Mutating a nanobody against a bacterial DUF433 protein

The target was a bacterial DUF433 domain-containing protein: MIEKSYVEKREGGYWVADSRVSLDSIVYAFLEGHTAESIQQSFPVLTLEQVYGSITYYLANGESIDAYLQEQQAAFEALKDKLRRRHPQMAQRMAEIKQQRQAAQA

The starting nanobody, numbered sequentially rather than by an antibody scheme, was: QVQLVESGGGLVQAGGSLRLSCAASGSDFSYILQGWYRQAPGKQRELVAAIFSYGRILYADSVKGRFTLSRDNAKNTVYLQMNSLKPEDTAVYYCNVMNGKGYWGQGTQVTVSS

This is the structural model for those sequences.
Amino acid sequence: MIEKSYVEKREGGYWVADSRVSLDSIVYAFLEGHTAESIQQSFPVLTLEQVYGSITYYLANGESIDAYLQEQQAAFEALKDKLRRRHPQMAQRMAEIKQQRQAAQA
Amino acid sequence: QVQLVESGGGLVQAGGSLRLSCAASGSDFSYILQGWYRQAPGKQRELVAAIFSYGRILYADSVKGRFTLSRDNAKNTVYLQMNSLKPEDTAVYYCNVMNGKGYWGQGTQVTVSS
Repeated sequence: MIEKSYVEKREGGYWVADSRVSLDSIVYAFLEGHTAESIQQSFPVLTLEQVYGSITYYLANGESIDAYLQEQQAAFEALKDKLRRRHPQMAQRMAEIKQQRQAAQA
Repeated sequence: QVQLVESGGGLVQAGGSLRLSCAASGSDFSYILQGWYRQAPGKQRELVAAIFSYGRILYADSVKGRFTLSRDNAKNTVYLQMNSLKPEDTAVYYCNVMNGKGYWGQGTQVTVSS
């Protein structure tokens, strides 16, 4: 009987073992309803075994991974707020460009 | 401690049948996905069939309609009924359990002669 790990904790994040694919990417795709096969096609460096292993990791550790993902989103928003405080004219111009692009695509 | 016991492999003529079993046991054992992978020489190990603890069953496209996975919940055992076997099904078949980690049996050889 051989034991294998599919998810590694590195540098404050969770990663599919022996790869540079984040667990975040797999979990978001899974929650959006993508099949393991579809996910594997989007991350061809991974085997289907690694995809299923990562999904079972999430299902076994859902509360802690949900909290981790919420922390990642909060950290991203804090970085955006720091940009607004340090570079308010640049942040305002970036927001205007984004709004113009969204309006052009509507 | 997780223990996996595989049985049922062997040699069979094309068109024949085999039934594999995989019993998983251990103190406080729980699983999320349990089933079978196979590996032919020089190829990557591939999923054959597996069942989620909530009941959904998965099959590789290459075995759909020929293989049937079933489970005895009381024994934590899955069975793979393999019908209409083809030489292409020749491989080592591995019992697998996943619960965030993967646990693998030693494998059982299935050989389908033409």

All structures and mutation effects described here came from computational prediction, not from measurement.

The starting nanobody served as the reference for the first design, I32F. In CDR1, I32 lay against T56, L59 and A60 on a target helix. The modelled interface deteriorated sharply, and the nanobody could no longer be placed with confidence. A rigid phenyl ring was probably too bulky for the space isoleucine filled.

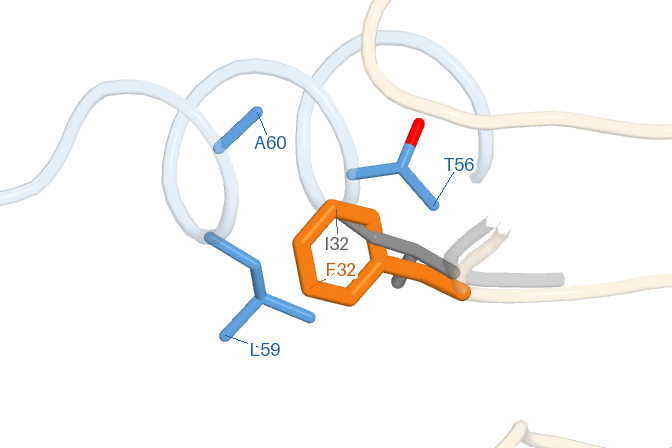
I32F beside target T56, L59 and A60, with the old side chain in gray, the new one in orange and target residues in blue. Only one of the repeated predictions is pictured each time, with dashes for its possible hydrogen bonds; only those that persist from model to model count as bonds in the text.

Y103R changed a CDR3 tyrosine that rested on M1 and E3 in the target's N-terminal strand. This design ranked far worse and had no reliable binding pose. Arginine could in principle pair with E3, but the flat aromatic face of tyrosine seemed to matter more.

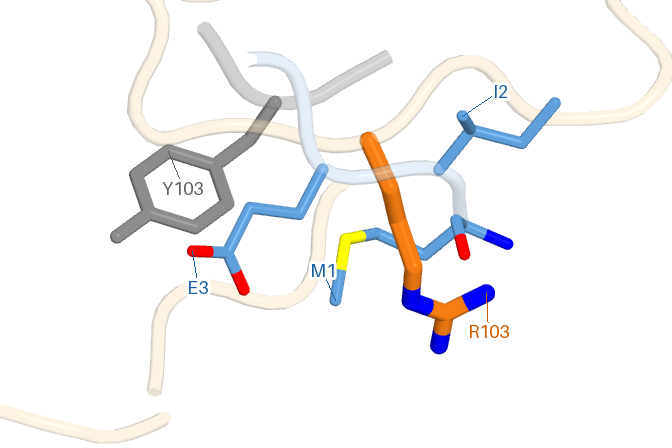
Y103R near target M1, I2 and E3, with the designs superimposed.

G102D added an acidic side chain to a CDR3 glycine whose backbone hydrogen-bonded to the backbone of target K4. The calculation strongly disfavored it, leaving the binding mode uncertain. Close backbone pairing may leave no room for a side chain, and nearby target E49 could also repel aspartate.

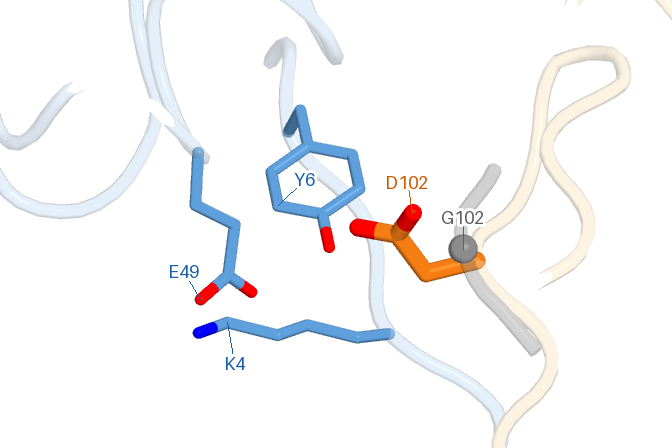
G102D near target K4, Y6 and E49, with the designs superimposed.

The next design was M98I, at a CDR3 methionine nestled among target Y6, Y52, G53 and T56. By the model, it was much less likely to bind, and no convincing complex emerged. Isoleucine is also hydrophobic, but it branches near the backbone and probably could not follow the path of the slender, flexible methionine.

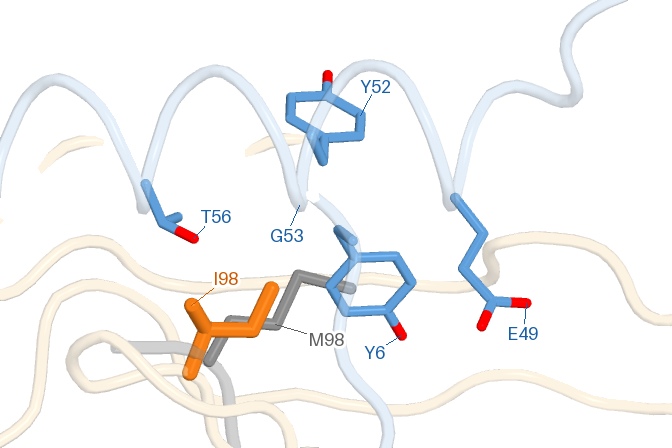
M98I among target Y6, Y52, G53 and T56, with the designs superimposed.

G102Y put an aromatic ring on the glycine that paired with the backbone of target K4. It ranked far below the reference, with no trustworthy pose. Since a neutral residue fared like an acidic one, crowding or the loss of glycine's backbone freedom looked a better explanation than charge.

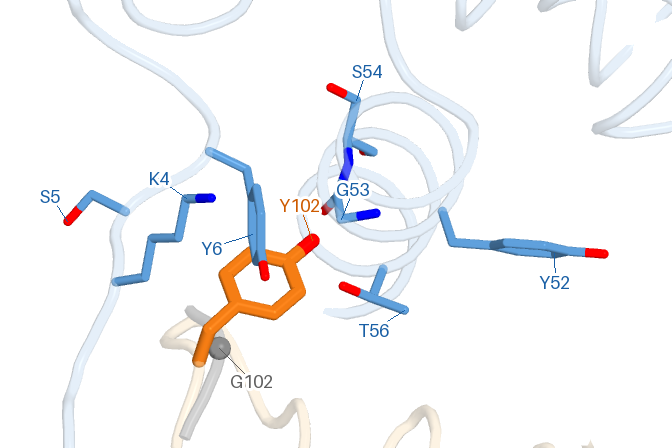
G102Y near target K4, Y6, Y52 and T56, with the designs superimposed.

Y31F removed the hydroxyl from a CDR1 tyrosine that had no consistent contact with the target. The modelled interface improved, and this design became the reference. F31 made no stable contact either, but binder L47 gained contact with target L48, while binder L33 lost its contact with target T56. The effect was presumably indirect, perhaps a small change in how the loop settled.

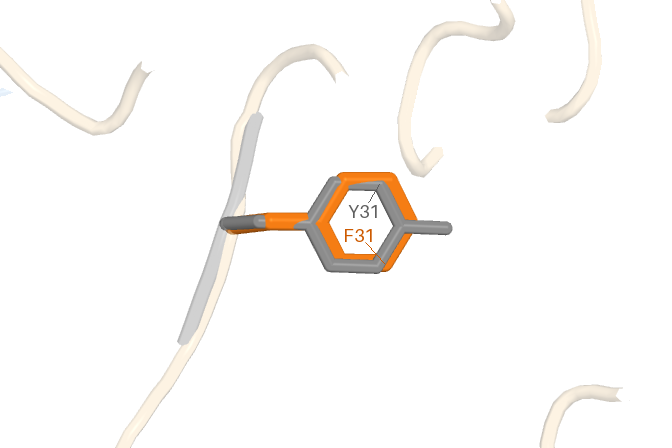
Y31F with the designs superimposed and no target residue close enough to draw.

S53N altered a CDR2 serine that only grazed target I97. The ranking was essentially unchanged, so the reference stayed as it was. N53 formed no lasting contact, suggesting that this peripheral position could take either small polar residue.

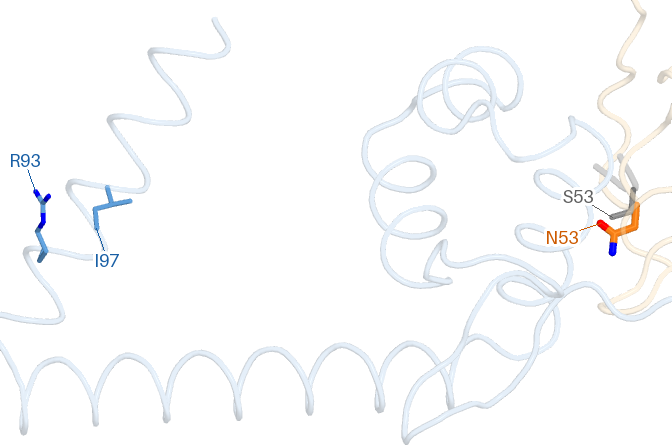
S53N with target R93 and I97.

Y103Q swapped the tyrosine lying on target M1 and E3 for a neutral amide. The mutation was expected to reduce affinity greatly, and the model found no dependable docking arrangement. Glutamine and arginine both lack an aromatic ring, which strengthened the inference that the target's strand needed a broad packing surface here.

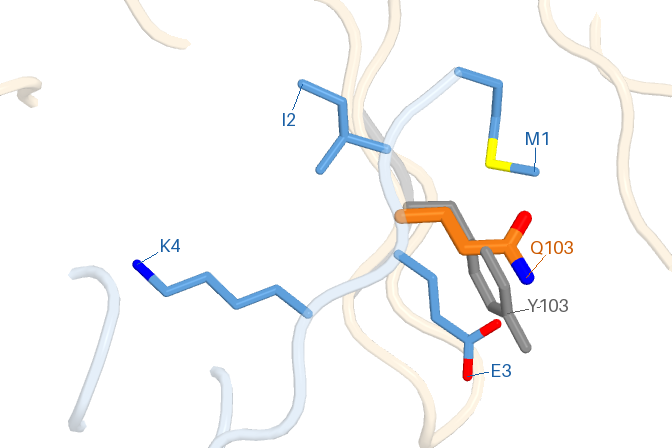
Y103Q near target M1, I2, E3 and K4, with the designs superimposed.

G102R tried a positive charge at the glycine hydrogen-bonded to target K4. It was heavily disfavored by the calculation and yielded no credible pose. Acidic, aromatic and basic replacements had now all behaved alike, pointing to a need for glycine's small size or flexibility.

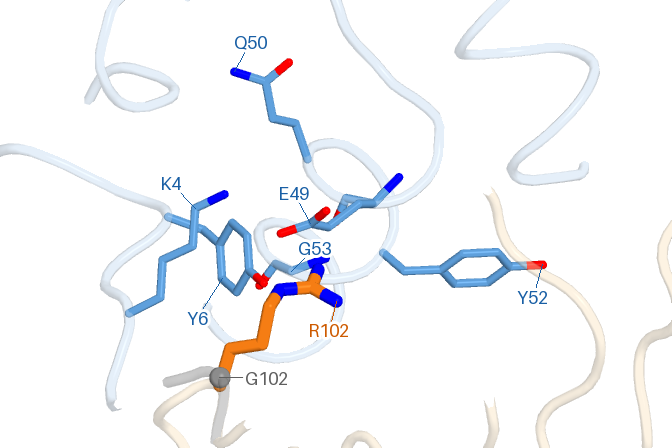
G102R near target K4, Y6, E49 and Y52, with the designs superimposed.

M98P placed proline where methionine reached toward target Y6, Y52, G53 and T56. The modelled interface deteriorated severely, to the point that the nanobody's position was unresolved. Like isoleucine, proline lacks methionine's reach, and it may also have distorted the base of CDR3.

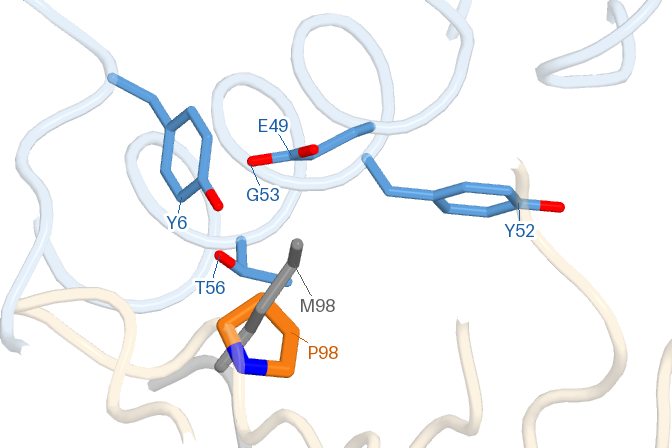
M98P among target Y6, Y52, G53 and T56, with the designs superimposed.

F52W enlarged the CDR2 aromatic residue that leaned against the target's Y52. This was expected to enhance affinity, and it joined Y31F in the reference. Binder W52 kept the same partner, so the gain plausibly came from the larger indole ring covering that part of the helix more fully.

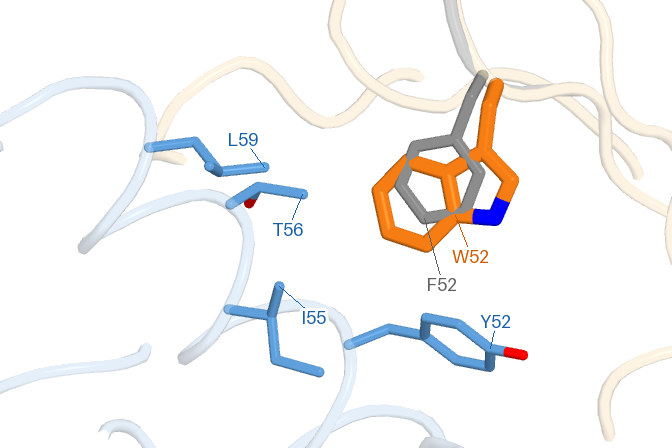
Binder F52W beside target Y52, I55, T56 and L59.

I32P changed the CDR1 isoleucine that covered target T56, L59 and A60. The design ranked much worse. The nanobody shifted, with P32 touching target Y52 instead, while binder L33 regained target T56 and binder M98 lost target G53. Together with I32F, this suggested that the patch called for isoleucine's particular size and shape, beyond simple hydrophobicity.

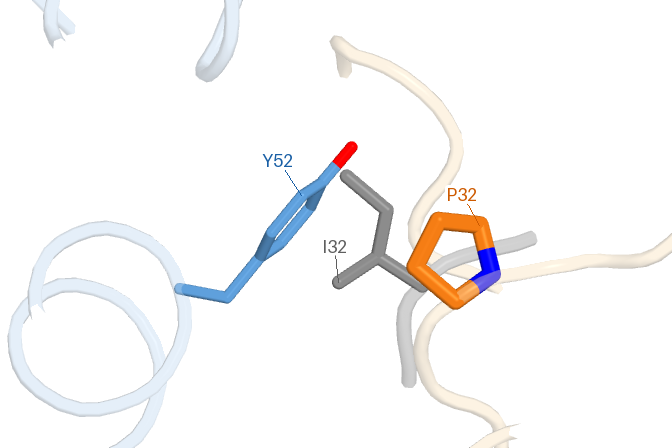
I32P near target Y52, with the designs superimposed.

G100L added a hydrophobic side chain to a CDR3 glycine whose backbone hydrogen-bonded to target T56. The model judged binding far less likely and gave no well-defined complex. Leucine probably crowded the helix or disturbed the turn that presented this backbone.

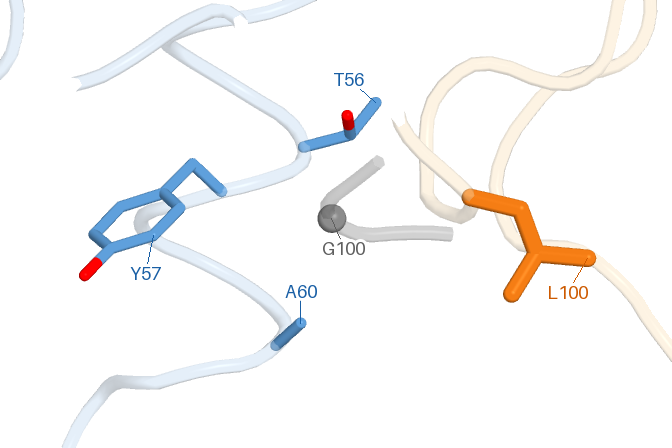
G100L near target T56, Y57 and A60, with the designs superimposed.

S53N+M98F combined a mutation at a serine with no regular target contact and another at the methionine among target Y6, Y52, G53 and T56. The pair was strongly disfavored, and its placement on the target was unreliable. S53N alone had been neutral on an earlier reference, making M98F the likelier cause. A rigid ring apparently suited this space no better than isoleucine or proline.

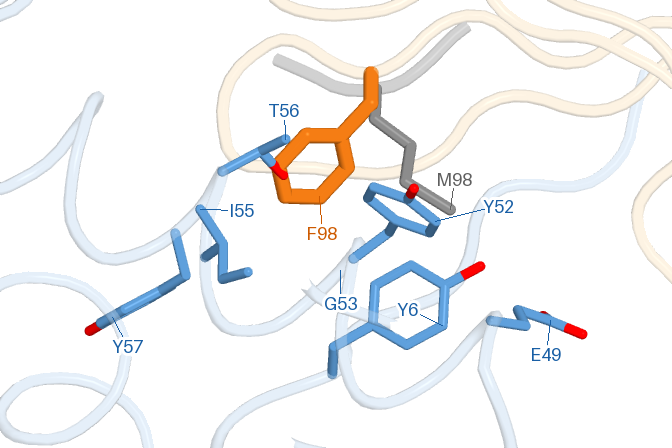
M98F among target Y6, Y52, G53 and T56, with the designs superimposed.

Y54I+G100R replaced a CDR2 tyrosine that had no persistent target contact, along with the glycine bonded to target T56. Predicted affinity was greatly reduced, although new contacts appeared: binder I54 touched target F30 and L59, R100 touched target N61, and binder W104 met target K4. The hydrogen bond from position 100 to T56 was gone. That loss, and the earlier G100L result, cast suspicion on G100R, though neither mutation was tested alone.

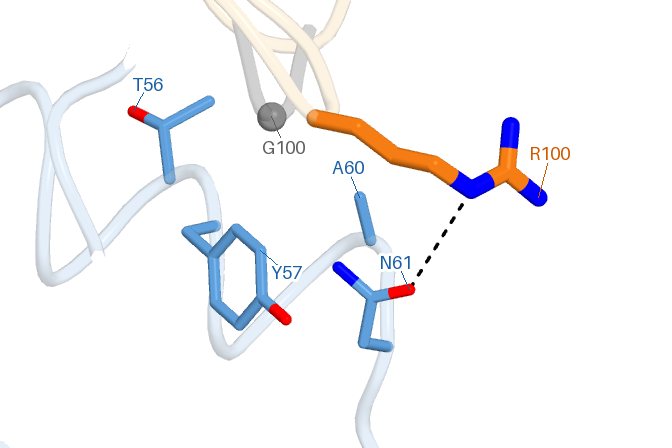
G100R near target T56, Y57, A60 and N61.

Y54R put a charged residue at that same CDR2 tyrosine, which had no firm hold on the target. The design ranked better and became the reference, carrying Y31F+F52W+Y54R. R54 had no consistent target partner either, so the contacts did not explain the gain.

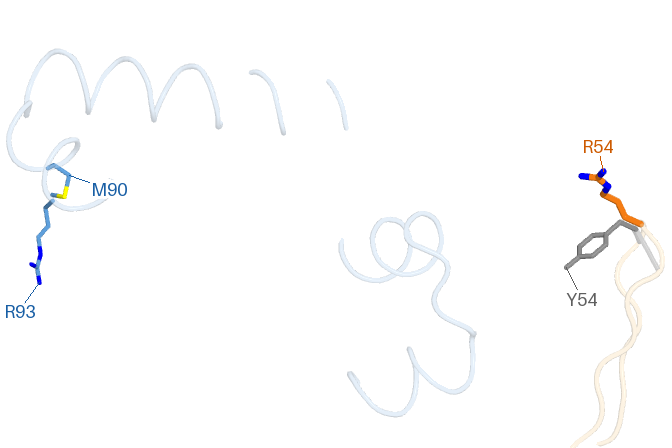
Y54R with target M90 and R93.

S53N+L58N changed the CDR2 serine that lacked a stable partner and a leucine in the same loop that lay against target Y52. By the model, this design was more likely to bind, and both mutations entered the reference. N58 hydrogen-bonded to target E37 and Y52 and also nestled against E37, while binder L33 recovered its contact with target T56. N53 still had no regular partner. Given the earlier neutral result for S53N, L58N probably supplied the benefit: an amide can engage a carboxylate and a tyrosine hydroxyl, which leucine cannot.

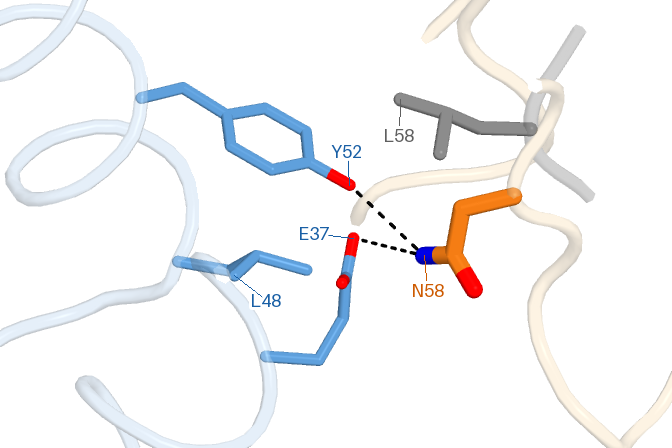
L58N beside target E37, L48 and Y52.

G100I introduced a branched side chain at the glycine whose backbone bonded to target T56. The modelled interface deteriorated drastically, with no secure pose. Every design that replaced G100 had fared poorly, consistent with a tight turn that left little room against the helix.

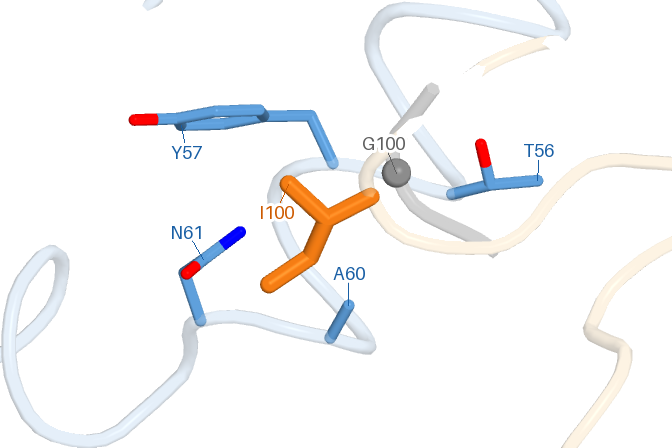
G100I near target T56, Y57, A60 and N61, with the designs superimposed.

The best design overall was Y31F+F52W+S53N+Y54R+L58N. It ranked far better than the starting nanobody and had a confidently predicted interface, in which binder W52 also reached target I55 and binder R56 formed a salt bridge with target E37.

Its sequence was: QVQLVESGGGLVQAGGSLRLSCAASGSDFSFILQGWYRQAPGKQRELVAAIWNRGRINYADSVKGRFTLSRDNAKNTVYLQMNSLKPEDTAVYYCNVMNGKGYWGQGTQVTVSS

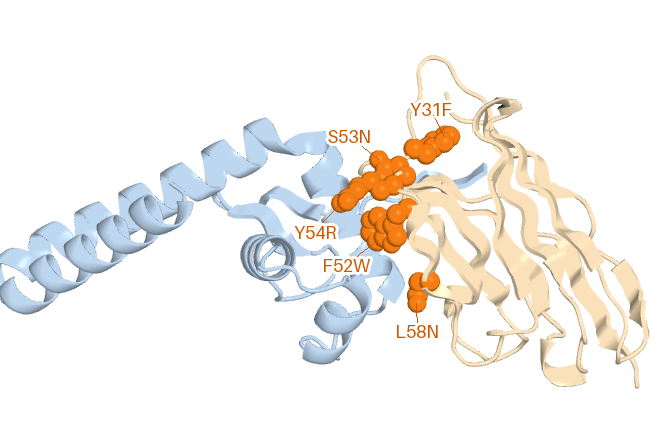
The whole final complex, with the target in pale blue, the nanobody in pale orange and side chains that differ from the start as orange spheres.

For this target, the predictions favored a binder that gripped both the N-terminal strand and the helix running from E49 to A60. Along the strand, binder G102 and W104 paired with the backbone of target K4 and I2, aromatic Y103 covered target M1 and E3, and K101 formed a salt bridge with E3. Against the helix, the calculation preferred a flexible methionine at binder position 98, glycine at 100 and isoleucine at 32. Binder framework residues Y37, R45 and W104 met target E49, and L47 met target L48 and Y52, although these positions were never varied.

The predicted room for improvement lay mostly in CDR2, with a large aromatic residue at binder position 52 against target Y52 and I55, and a small hydrogen-bonding amide at 58 facing target E37 and Y52. Binder F31 and R54 were also favored, without a clear contact to explain why. The predictions argued against adding side chains at binder G100 or G102, trading the ring of Y103 for a polar chain, or reshaping I32 and M98, even with other hydrophobic residues.